# Shaping a minibinder for N-(5'-phosphoribosyl)anthranilate isomerase

A leucine on a surface helix sits in the middle of this site, offering a greasy foothold in otherwise largely polar surroundings. It belongs to N-(5'-phosphoribosyl)anthranilate isomerase from Lachnospiraceae, an enzyme of tryptophan biosynthesis.

Target sequence: MEKTDGVKVKICGLRRPEDIQMANRFKPDFIGFVFAKSSRQVDRNTAERLKTLLNPEIRAVGVFVDEEPEQVAGLCRDGVIDMVQLHGEEDREYMERLRNMTHVPVIRAVRVKSREQVLSAEQLPCDYLLLDTYTEGTYGGSGKAFDRELIPSLRKPYFLAGGLRTESVAEAVCRYRPYGVDVSSSLESGGYKDIKKVEAFLKAARGGYAAGGGAGRRTGGKEL

Starting minibinder, 64 residues: MEMNDEEMFEFFKSIFESYKENGKLLVYADGGKKIEFEMSKEQFEKLYERNKKRFERKRERKRQ

The two are predicted to dock like this:
């Protein structure tokens, strides 16, 4: 993959050939296959078919919730996915087991509730964090800016997630300077990725990085 | 529906043949809808090599 200085964009929840066609055309840096239960779930067979069509410059990330490490590693070994995102309660022991079976990068997803929680997650044997400003079923953080103001200075690169939208992503990128942004349902129409929304999002996210100064910032929120 | 490993390899080969004939990959989605993947020769060659390595590794493991 060609290295760039701009913010990385991950588009999650791809499950159709049309979604891969869109990705190959607009070239997000990452796409996500969700193996966990959801409306966007894919099985191994589907993910393998889709990976066969995916431009090799785009990294495929497998998203899991408490899946057996051997199953996760098998997908890595067979080249179905290039990276692993752990979005459940997977602990240090889980990650150590996984790393004994595969060398692909690991993203630890965190549903952010406190600075301490994020700093603790940074100590796990993962390569990236994914910071979800998610409020399950209700607004858990009381407000928009409050949730992201919990992001501490981090040494590991992180993806900013949690309901990012085209209208707000540029500001978020400029303010928090994440390694990347992660987006899923806000780019959908009728439950599937919408090509116009994806294109607009990519433009907005990458434009926000330029407005924020653009210099090689790889750690979350730390000012230079 | 589900493809076994041989069927998945045949799927890969069919995509390669489609590119050789048309300069684009042709895939049939549910309902018979044809989906065209335009890509440059360089992009196709990288795609082909990645998939070839992937299937070769799978075959080697099955022999073990």
């Amino acid at each position: 993959m060609e290295k760039t200085d701009g913010v990385k964009v991950k588009i999650c929840g791809l499950r159709r050939p049309e979604d891969i066609q869109m990705a190959n055309r607009f070239k997000p840096d990452f796409i996500g296959f969700v193996f966990a239960k959801s409306s966007r779930q894919v099985d191994r067979n589907t993910a393998e078919r889709l990976k066969t069509l995916l431009n090799p410059e785009i990294r495929a990330v497998g998203v899991f919730v408490d899946e057996e490490p051997e199953q996760v590693a098998g997908l890595c070994r067979d080249g179905v996915i290039d990276m692993v995102q752990l979005h459940g309660e997977e602990d240090r022991e889980y990650m150590e087991r996984l790393r004994n079976m595969t060398h692909v990068p690991v993203i630890r997803a965190v549903r952010v509730k406190s600075r301490e929680q994020v700093l603790s997650a940074e100590q796990l044997p993962c390569d990236y964090l994914l910071l979800d400003t998610y409020t399950e079923g209700t607004y858990g953080g009381s407000g928009k800016a409050f949730d992201r103001e919990l992001i501490p200075s981090l040494r590991k690169p992180y993806f900013l997630a949690g309901g990012l939208r085209t209208e707000s992503v540029a500001e978020a990128v400029c303010r928090y300077r994440p390694y990347g942004v992660d987006v899923s349902s806000s780019l959908e129409s009728g439950g599937y990725k919408d090509i116009k929304k994806v294109e607009a999002f990519l433009k907005a996210a990458r434009g926000g990085y330029a407005a924020g100064g653009g210099a090689g910032r790889r750690t979350g929120g730390k000012e230079l | 529906m589900e493809m076994n490993d041989e069927e998945m390899f045949e799927f890969f080969k069919s995509i390669f043949e489609s590119y050789k004939e048309n300069g684009k990959l042709l895939v049939y989605a549910d309902g018979g809808k044809k989906i065209e993947f335009e890509m440059s020769k360089e992009q196709f060659e990288k795609l082909y090599e990645r998939n070839k390595k992937r299937f070769e590794r799978k075959r080697e493991r099955k022999r073990q």

That leucine is the target's Leu53. The starting binder approached it with two helices and two strands, reaching toward the target's Pro17 and Gln21 on one side and Glu48 and Asp78 on the other. Every structure and every effect on binding here came from a computer prediction, and none was measured. Each step made substitutions in the current lead, initially the starting design, and was compared with it.

## Step 1: Ile15Trp + Ile35Glu

Ile15Trp + Ile35Glu was predicted to impair binding severely, and no reliable complex emerged. Binder Ile15, in the first helix, had only grazed target Thr52 and Leu53, while Ile35, on the second strand, had rested against target Pro17, Glu18 and Gln21. A bulky tryptophan may have crowded the interface, or the new glutamate may have repelled Glu18.

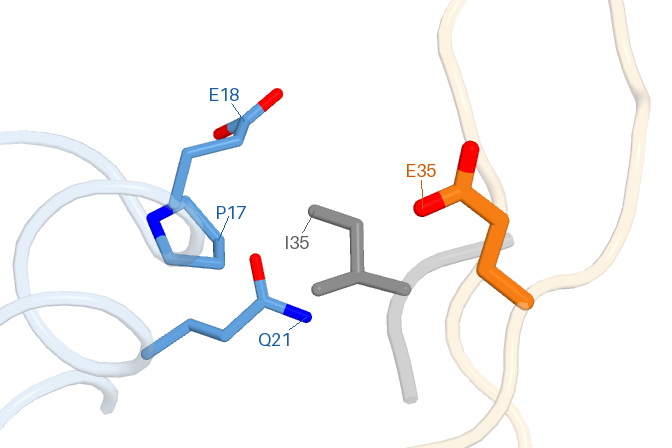
Ile35Glu overlaid on the earlier pose, with the old side chain gray, the new one orange and target Pro17, Glu18 and Gln21 blue. Only one of the repeated predictions is pictured each time, with dashes for its possible hydrogen bonds; the discussion ignores those that don't recur across predictions.

## Step 2: Met3Leu

Met3Leu left the ranking essentially unchanged. This residue in the binder's opening loop kept its backbone hydrogen bond to target Asn45, a bond that needs no particular side chain. Leucine added contact with target Arg49, but the starting design remained the lead.

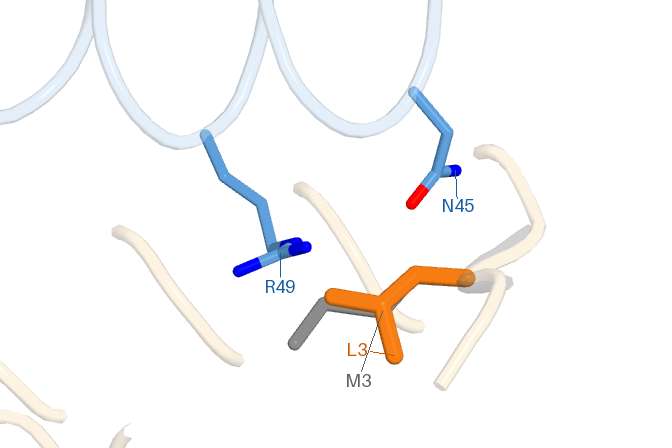
Met3Leu beside target Asn45 and Arg49.

## Step 3: Phe37Arg

Phe37Arg ranked far worse, with no dependable binding pose. On the binder's second strand, the phenyl ring had covered target Pro17, Ile20, Gln21 and Leu53. Arginine probably failed because it brought a charge to a mostly hydrophobic patch with no obvious partner for it.

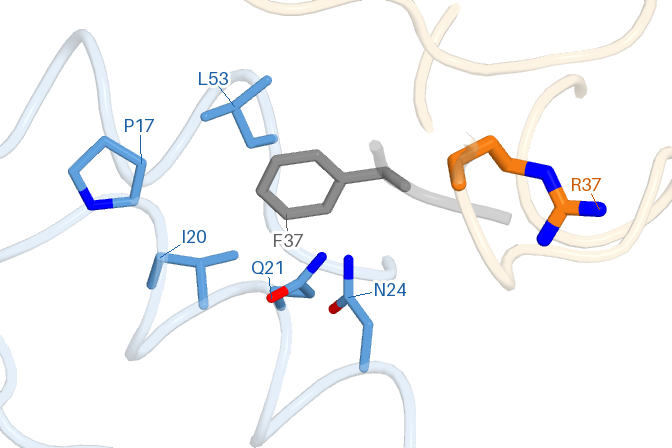
Phe37Arg overlaid on the earlier pose, near target Pro17, Ile20, Gln21, Asn24 and Leu53.

## Step 4: Ala29Ser

Ala29Ser was predicted to improve binding and became the current lead. Serine added a hydroxyl to the binder's first strand, yet it only brushed target Glu18, as alanine had. A small polar group is a reasonable neighbor for a carboxylate, but the contacts did not explain the gain.

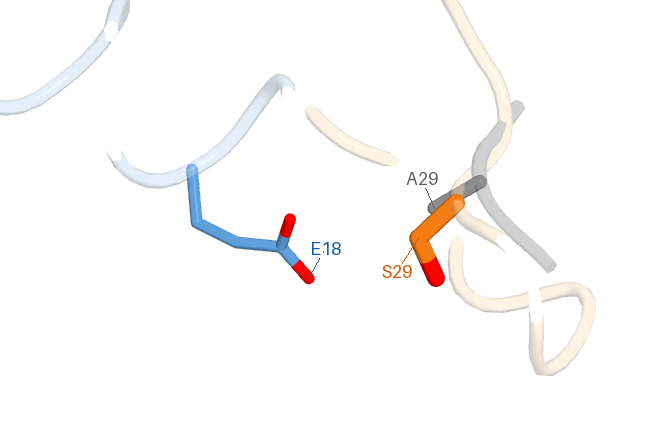
Ala29Ser next to target Glu18.

## Step 5: Phe12Tyr + Arg61Thr

Phe12Tyr + Arg61Thr ranked much worse. In the binder's first helix, Tyr12 still leaned on target Thr52. Near the end of the second helix, Thr61 lost arginine's salt bridge to target Asp78 and barely reached target Arg77, and binder Arg54 also lost contact with Asp78. Weaker attachment to that acid was a plausible cause, though neither substitution was tested alone.

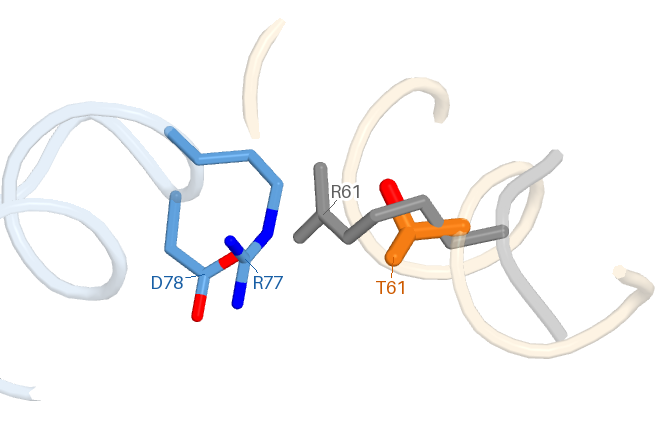
Arg61Thr with target Arg77 and Asp78.

## Step 6: Phe11Tyr + Ile35Val

Phe11Tyr + Ile35Val ranked better and was carried forward with Ser29. In the binder's first helix, Tyr11 kept phenylalanine's contact with target Arg49 but drew away from Thr52 and Leu53. Val35 retained target Pro17, Glu18 and Gln21, while binder Ser29 now met Pro17 and hydrogen-bonded to Glu18. The smaller valine may have let the strands settle closer, but the credit belonged to the pair.

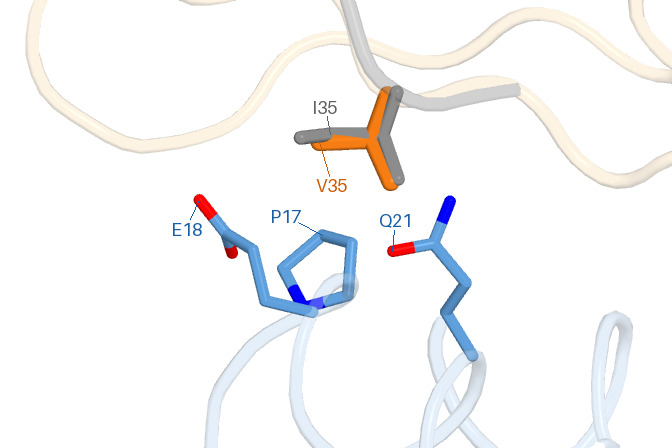
Ile35Val against target Pro17, Glu18 and Gln21.

## Step 7: Met3Leu + Phe37Ile

Met3Leu + Phe37Ile ranked level with the current lead, which stayed in place. Leu3 preserved the loop's contacts. Ile37 held target Gln21 and Leu53 but gave up Pro17 and Ile20. Meanwhile, binder Leu25 reached Leu53, and Tyr11 gained target Thr52 and a hydrogen bond to the Arg49 backbone, perhaps making up for the missing ring.

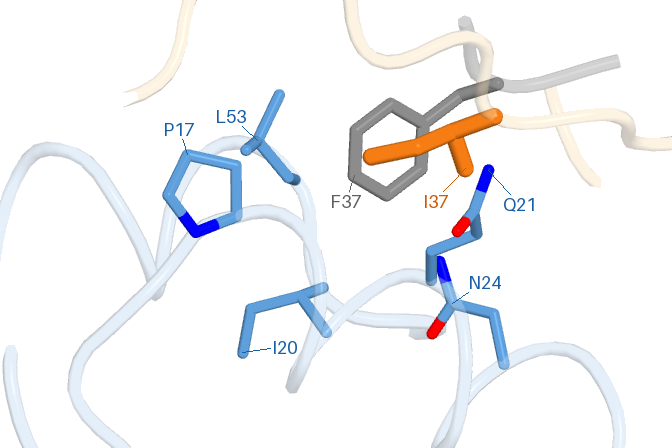
Phe37Ile among target Pro17, Ile20, Gln21, Asn24 and Leu53.

## Step 8: Met8Leu + Phe37Tyr

Met8Leu + Phe37Tyr was predicted to impair binding. Binder Met8 had stretched from the first helix across target Asn45, Glu48 and Arg49, whereas the shorter, branched leucine reached only Glu48. Tyr37 kept the ring's contacts and added a hydrogen bond to the target's Pro17 backbone. Elsewhere, binder Arg54 lost its salt bridge to target Glu48 and Leu47 left target Leu53, so the cost may have been spread across the interface.

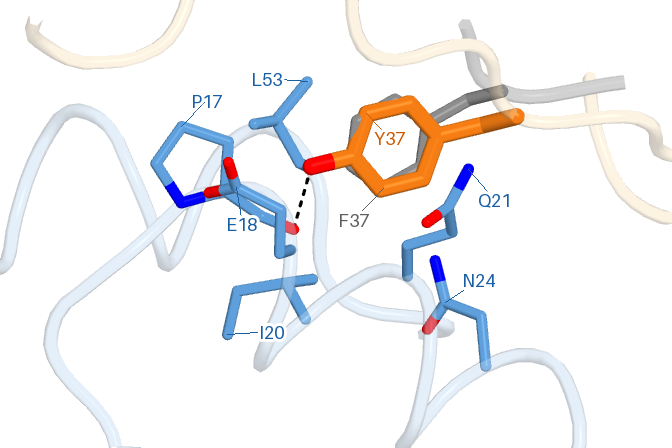
Phe37Tyr with target Pro17, Glu18, Ile20, Gln21, Asn24 and Leu53.

## Step 9: Arg50Asp + Arg54Glu

Arg50Asp + Arg54Glu ranked far worse, and the binder could not be placed with confidence. From the second helix, Arg50 had hydrogen-bonded to the backbone of target Lys51 and Leu54. Binder Arg54 had formed a salt bridge with target Glu48 and a hydrogen bond with Thr52. The acids removed these hydrogen bond donors and probably introduced repulsion near target Glu48 and Asp78.

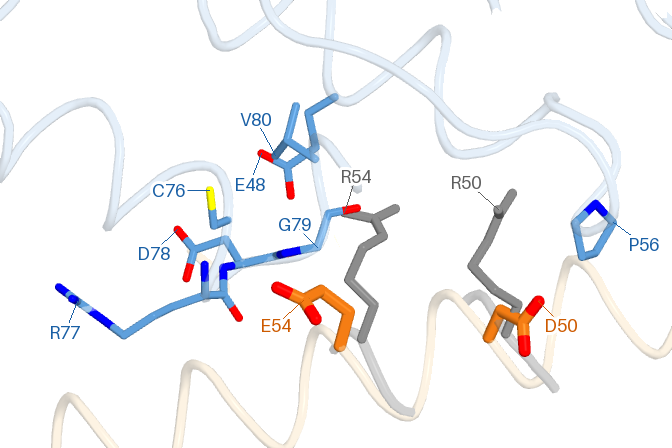
Arg50Asp + Arg54Glu overlaid on the earlier pose, with target Glu48, Pro56 and the Cys76 to Val80 stretch.

## Step 10: Tyr11Phe + Phe37Ile

Tyr11Phe + Phe37Ile made no appreciable difference to the ranking and was not kept. The restored Phe11 regained target Thr52 and Leu53, while Ile37 exchanged target Pro17 and Ile20 for Asn24. Binder Leu25 again moved onto Leu53. In this setting, the hydroxyl at position 11 appeared dispensable.

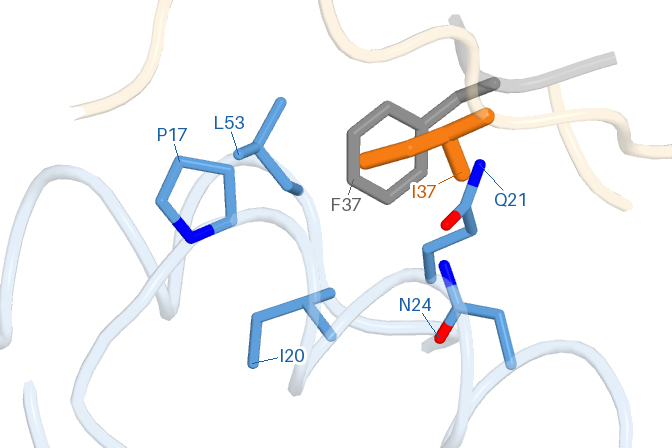
Phe37Ile near target Pro17, Ile20, Gln21, Asn24 and Leu53.

## Step 11: Glu2Lys + Met3Leu

With Glu2Lys + Met3Leu, predicted binding held steady, as did the lead. Binder Lys2 touched target Asn45 just as glutamate had, and Leu3 kept the backbone hydrogen bond while losing target Arg49. Tolerance of a charge reversal suggested that this loop asked little of its side chains.

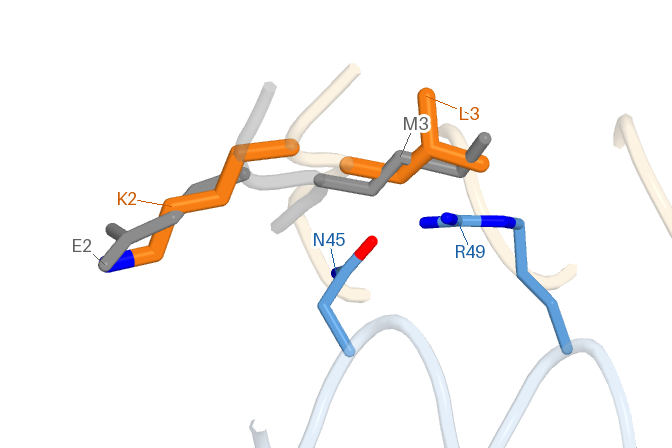
Glu2Lys + Met3Leu beside target Asn45 and Arg49.

## Step 12: Phe12Thr + Val35Ser

Phe12Thr + Val35Ser was predicted to impair binding greatly. Binder Thr12 made closer contact with target Thr52 than phenylalanine had, but Ser35 lost target Gln21 and only skimmed Pro17 and Glu18. Serine may have been too small and polar to cover that surface. Removing the ring at position 12 could also have unsettled the binder's own fold.

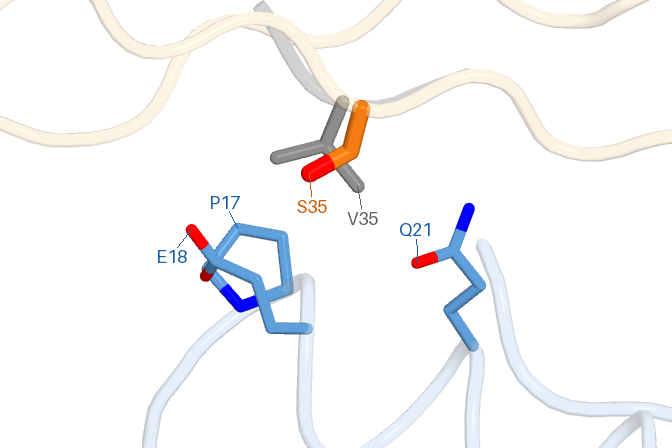
Val35Ser facing target Pro17, Glu18 and Gln21.

## Step 13: Lys46Ala

Lys46Ala ranked about the same and was set aside. This second-helix lysine had formed a salt bridge with target Glu57 in the starting design, but in the current lead it merely brushed Pro56 and Glu57. There was apparently little for alanine to lose.

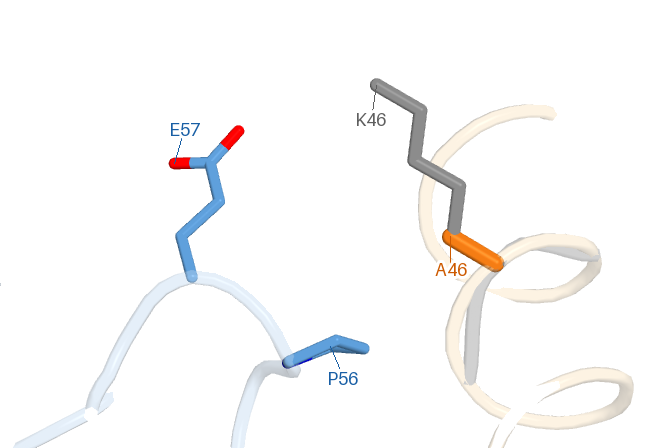
Lys46Ala near target Pro56 and Glu57.

## Step 14: Phe37Val

Phe37Val ranked worse. Valine lost target Pro17 and Ile20 and made only glancing contact with Gln21, Asn24 and Leu53, although binder Leu25 again reached Leu53. Since the slightly larger isoleucine had been tolerated in combinations, valine probably fell below the bulk this patch needed.

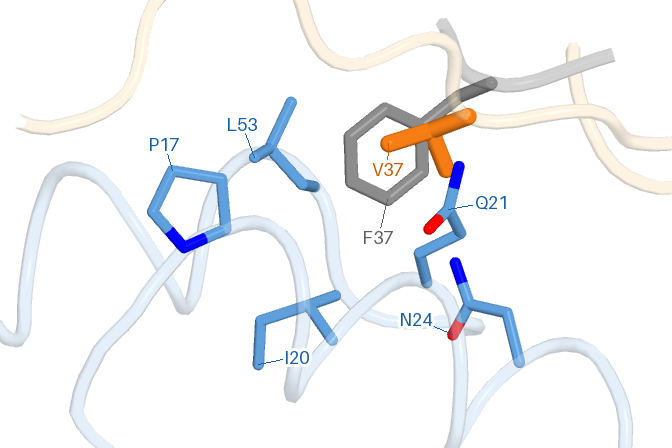
Phe37Val with target Pro17, Ile20, Gln21, Asn24 and Leu53.

## Step 15: Val35Gln

Val35Gln was predicted to impair binding sharply. Glutamine gained a hydrogen bond to target Glu18 but abandoned Pro17 and Gln21, and binder Ser29 lost both its Pro17 contact and its own bond to Glu18. The longer, polar side chain seemed to trade a snug fit for a less useful hydrogen bond.

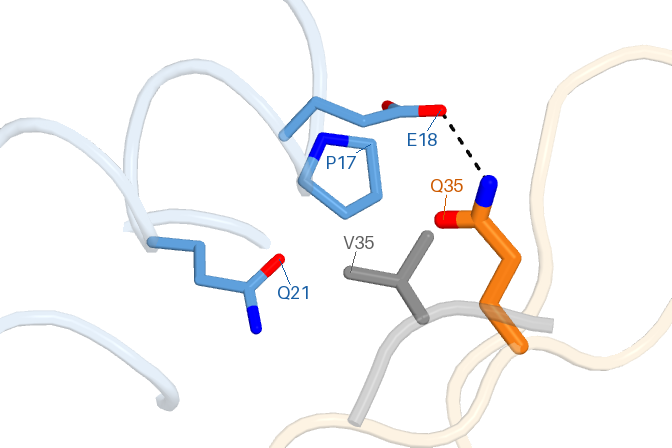
Val35Gln beside target Pro17, Glu18 and Gln21.

## Step 16: Phe37Ile + Lys46Ala

Phe37Ile + Lys46Ala had a neutral predicted effect, leaving the lead unchanged. Ile37 again kept target Gln21 and Leu53, Ala46 stayed at the fringe, and binder Tyr11 picked up target Thr52 and a hydrogen bond to the Arg49 backbone. Both substitutions behaved much as they had before.

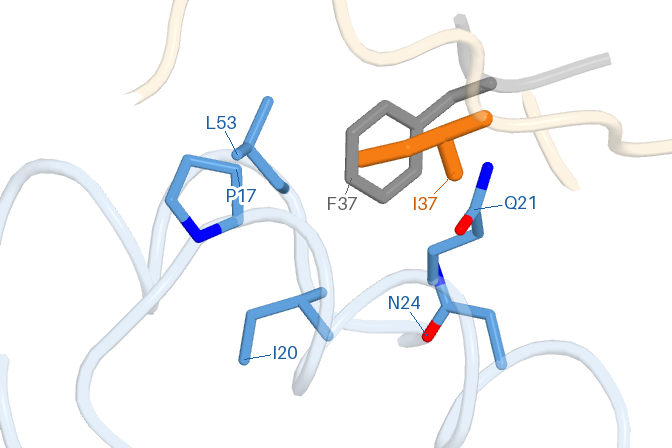
Phe37Ile alongside target Pro17, Ile20, Gln21, Asn24 and Leu53.

## Step 17: Val35Gln + Arg61Asp

Val35Gln + Arg61Asp ranked far below the current lead. Gln35 once more engaged only target Glu18. Binder Asp61 formed a salt bridge with target Arg77 but placed a negative charge beside Asp78, arginine's former partner. Val35Gln alone had caused a large drop, so the effect of Asp61 remained unclear.

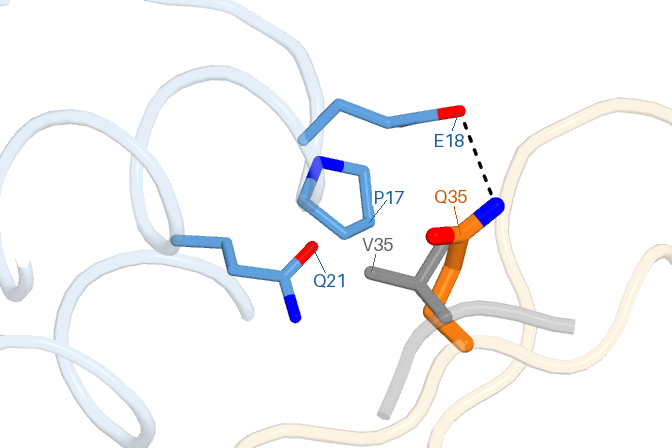
Val35Gln near target Pro17, Glu18 and Gln21.

## Step 18: Phe16Ile + Phe37Tyr

Phe16Ile + Phe37Tyr ranked on a par with the current lead and was not adopted. In the binder's first helix, Ile16 lost a faint contact with target Thr52, while Tyr37 kept the ring's contacts and again bonded to the target's Pro17 backbone. Tyrosine therefore looked acceptable here, which cast suspicion on Met8Leu in step 8 without isolating it.

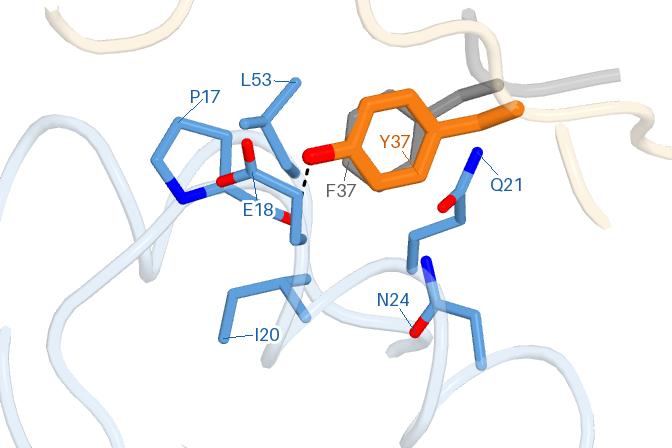
Phe37Tyr among target Pro17, Glu18, Ile20, Gln21, Asn24 and Leu53.

## The final design

The best design came from step 6 and carried Phe11Tyr + Ala29Ser + Ile35Val. It ranked better than the start, and its interface was predicted with confidence.

Final sequence: MEMNDEEMFEYFKSIFESYKENGKLLVYSDGGKKVEFEMSKEQFEKLYERNKKRFERKRERKRQ

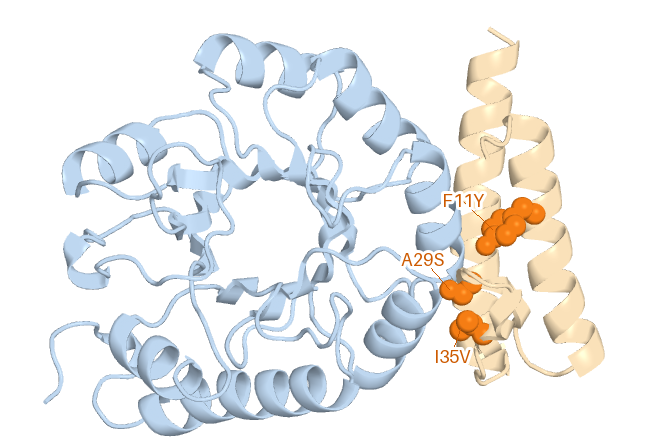
The final complex, with the target pale blue, the binder pale orange and the side chains that differ from the start as orange spheres.

## What this target wants from a binder

The predictions favored hydrophobic cover over the target's Pro17, Ile20, Gln21 and Leu53. At binder position 37, that meant phenylalanine, with isoleucine or tyrosine tolerated in some combinations and valine or arginine best avoided. Position 35 suited a branched, nonpolar residue, valine in the best design, and every variant with a polar or charged residue there ranked far worse. Nearby, serine was preferred to alanine at position 29.

Across the site, the predictions favored keeping binder Arg50 and Arg54 for the target's backbone and Glu48, and avoiding a pair of acids there. Binder Lys58 and Arg61 added modelled salt bridges to target Glu48 and Asp78, though neither was tested alone. In the first helix, an aromatic ring at position 11 lay against target Arg49, and Met8 and Phe12 looked prudent to retain on evidence from paired substitutions. Binder positions 2, 3, 16 and 46 appeared more forgiving. Overall, the predictions favored preserving nonpolar fit and complementary charge over adding a hydrogen bond at their expense.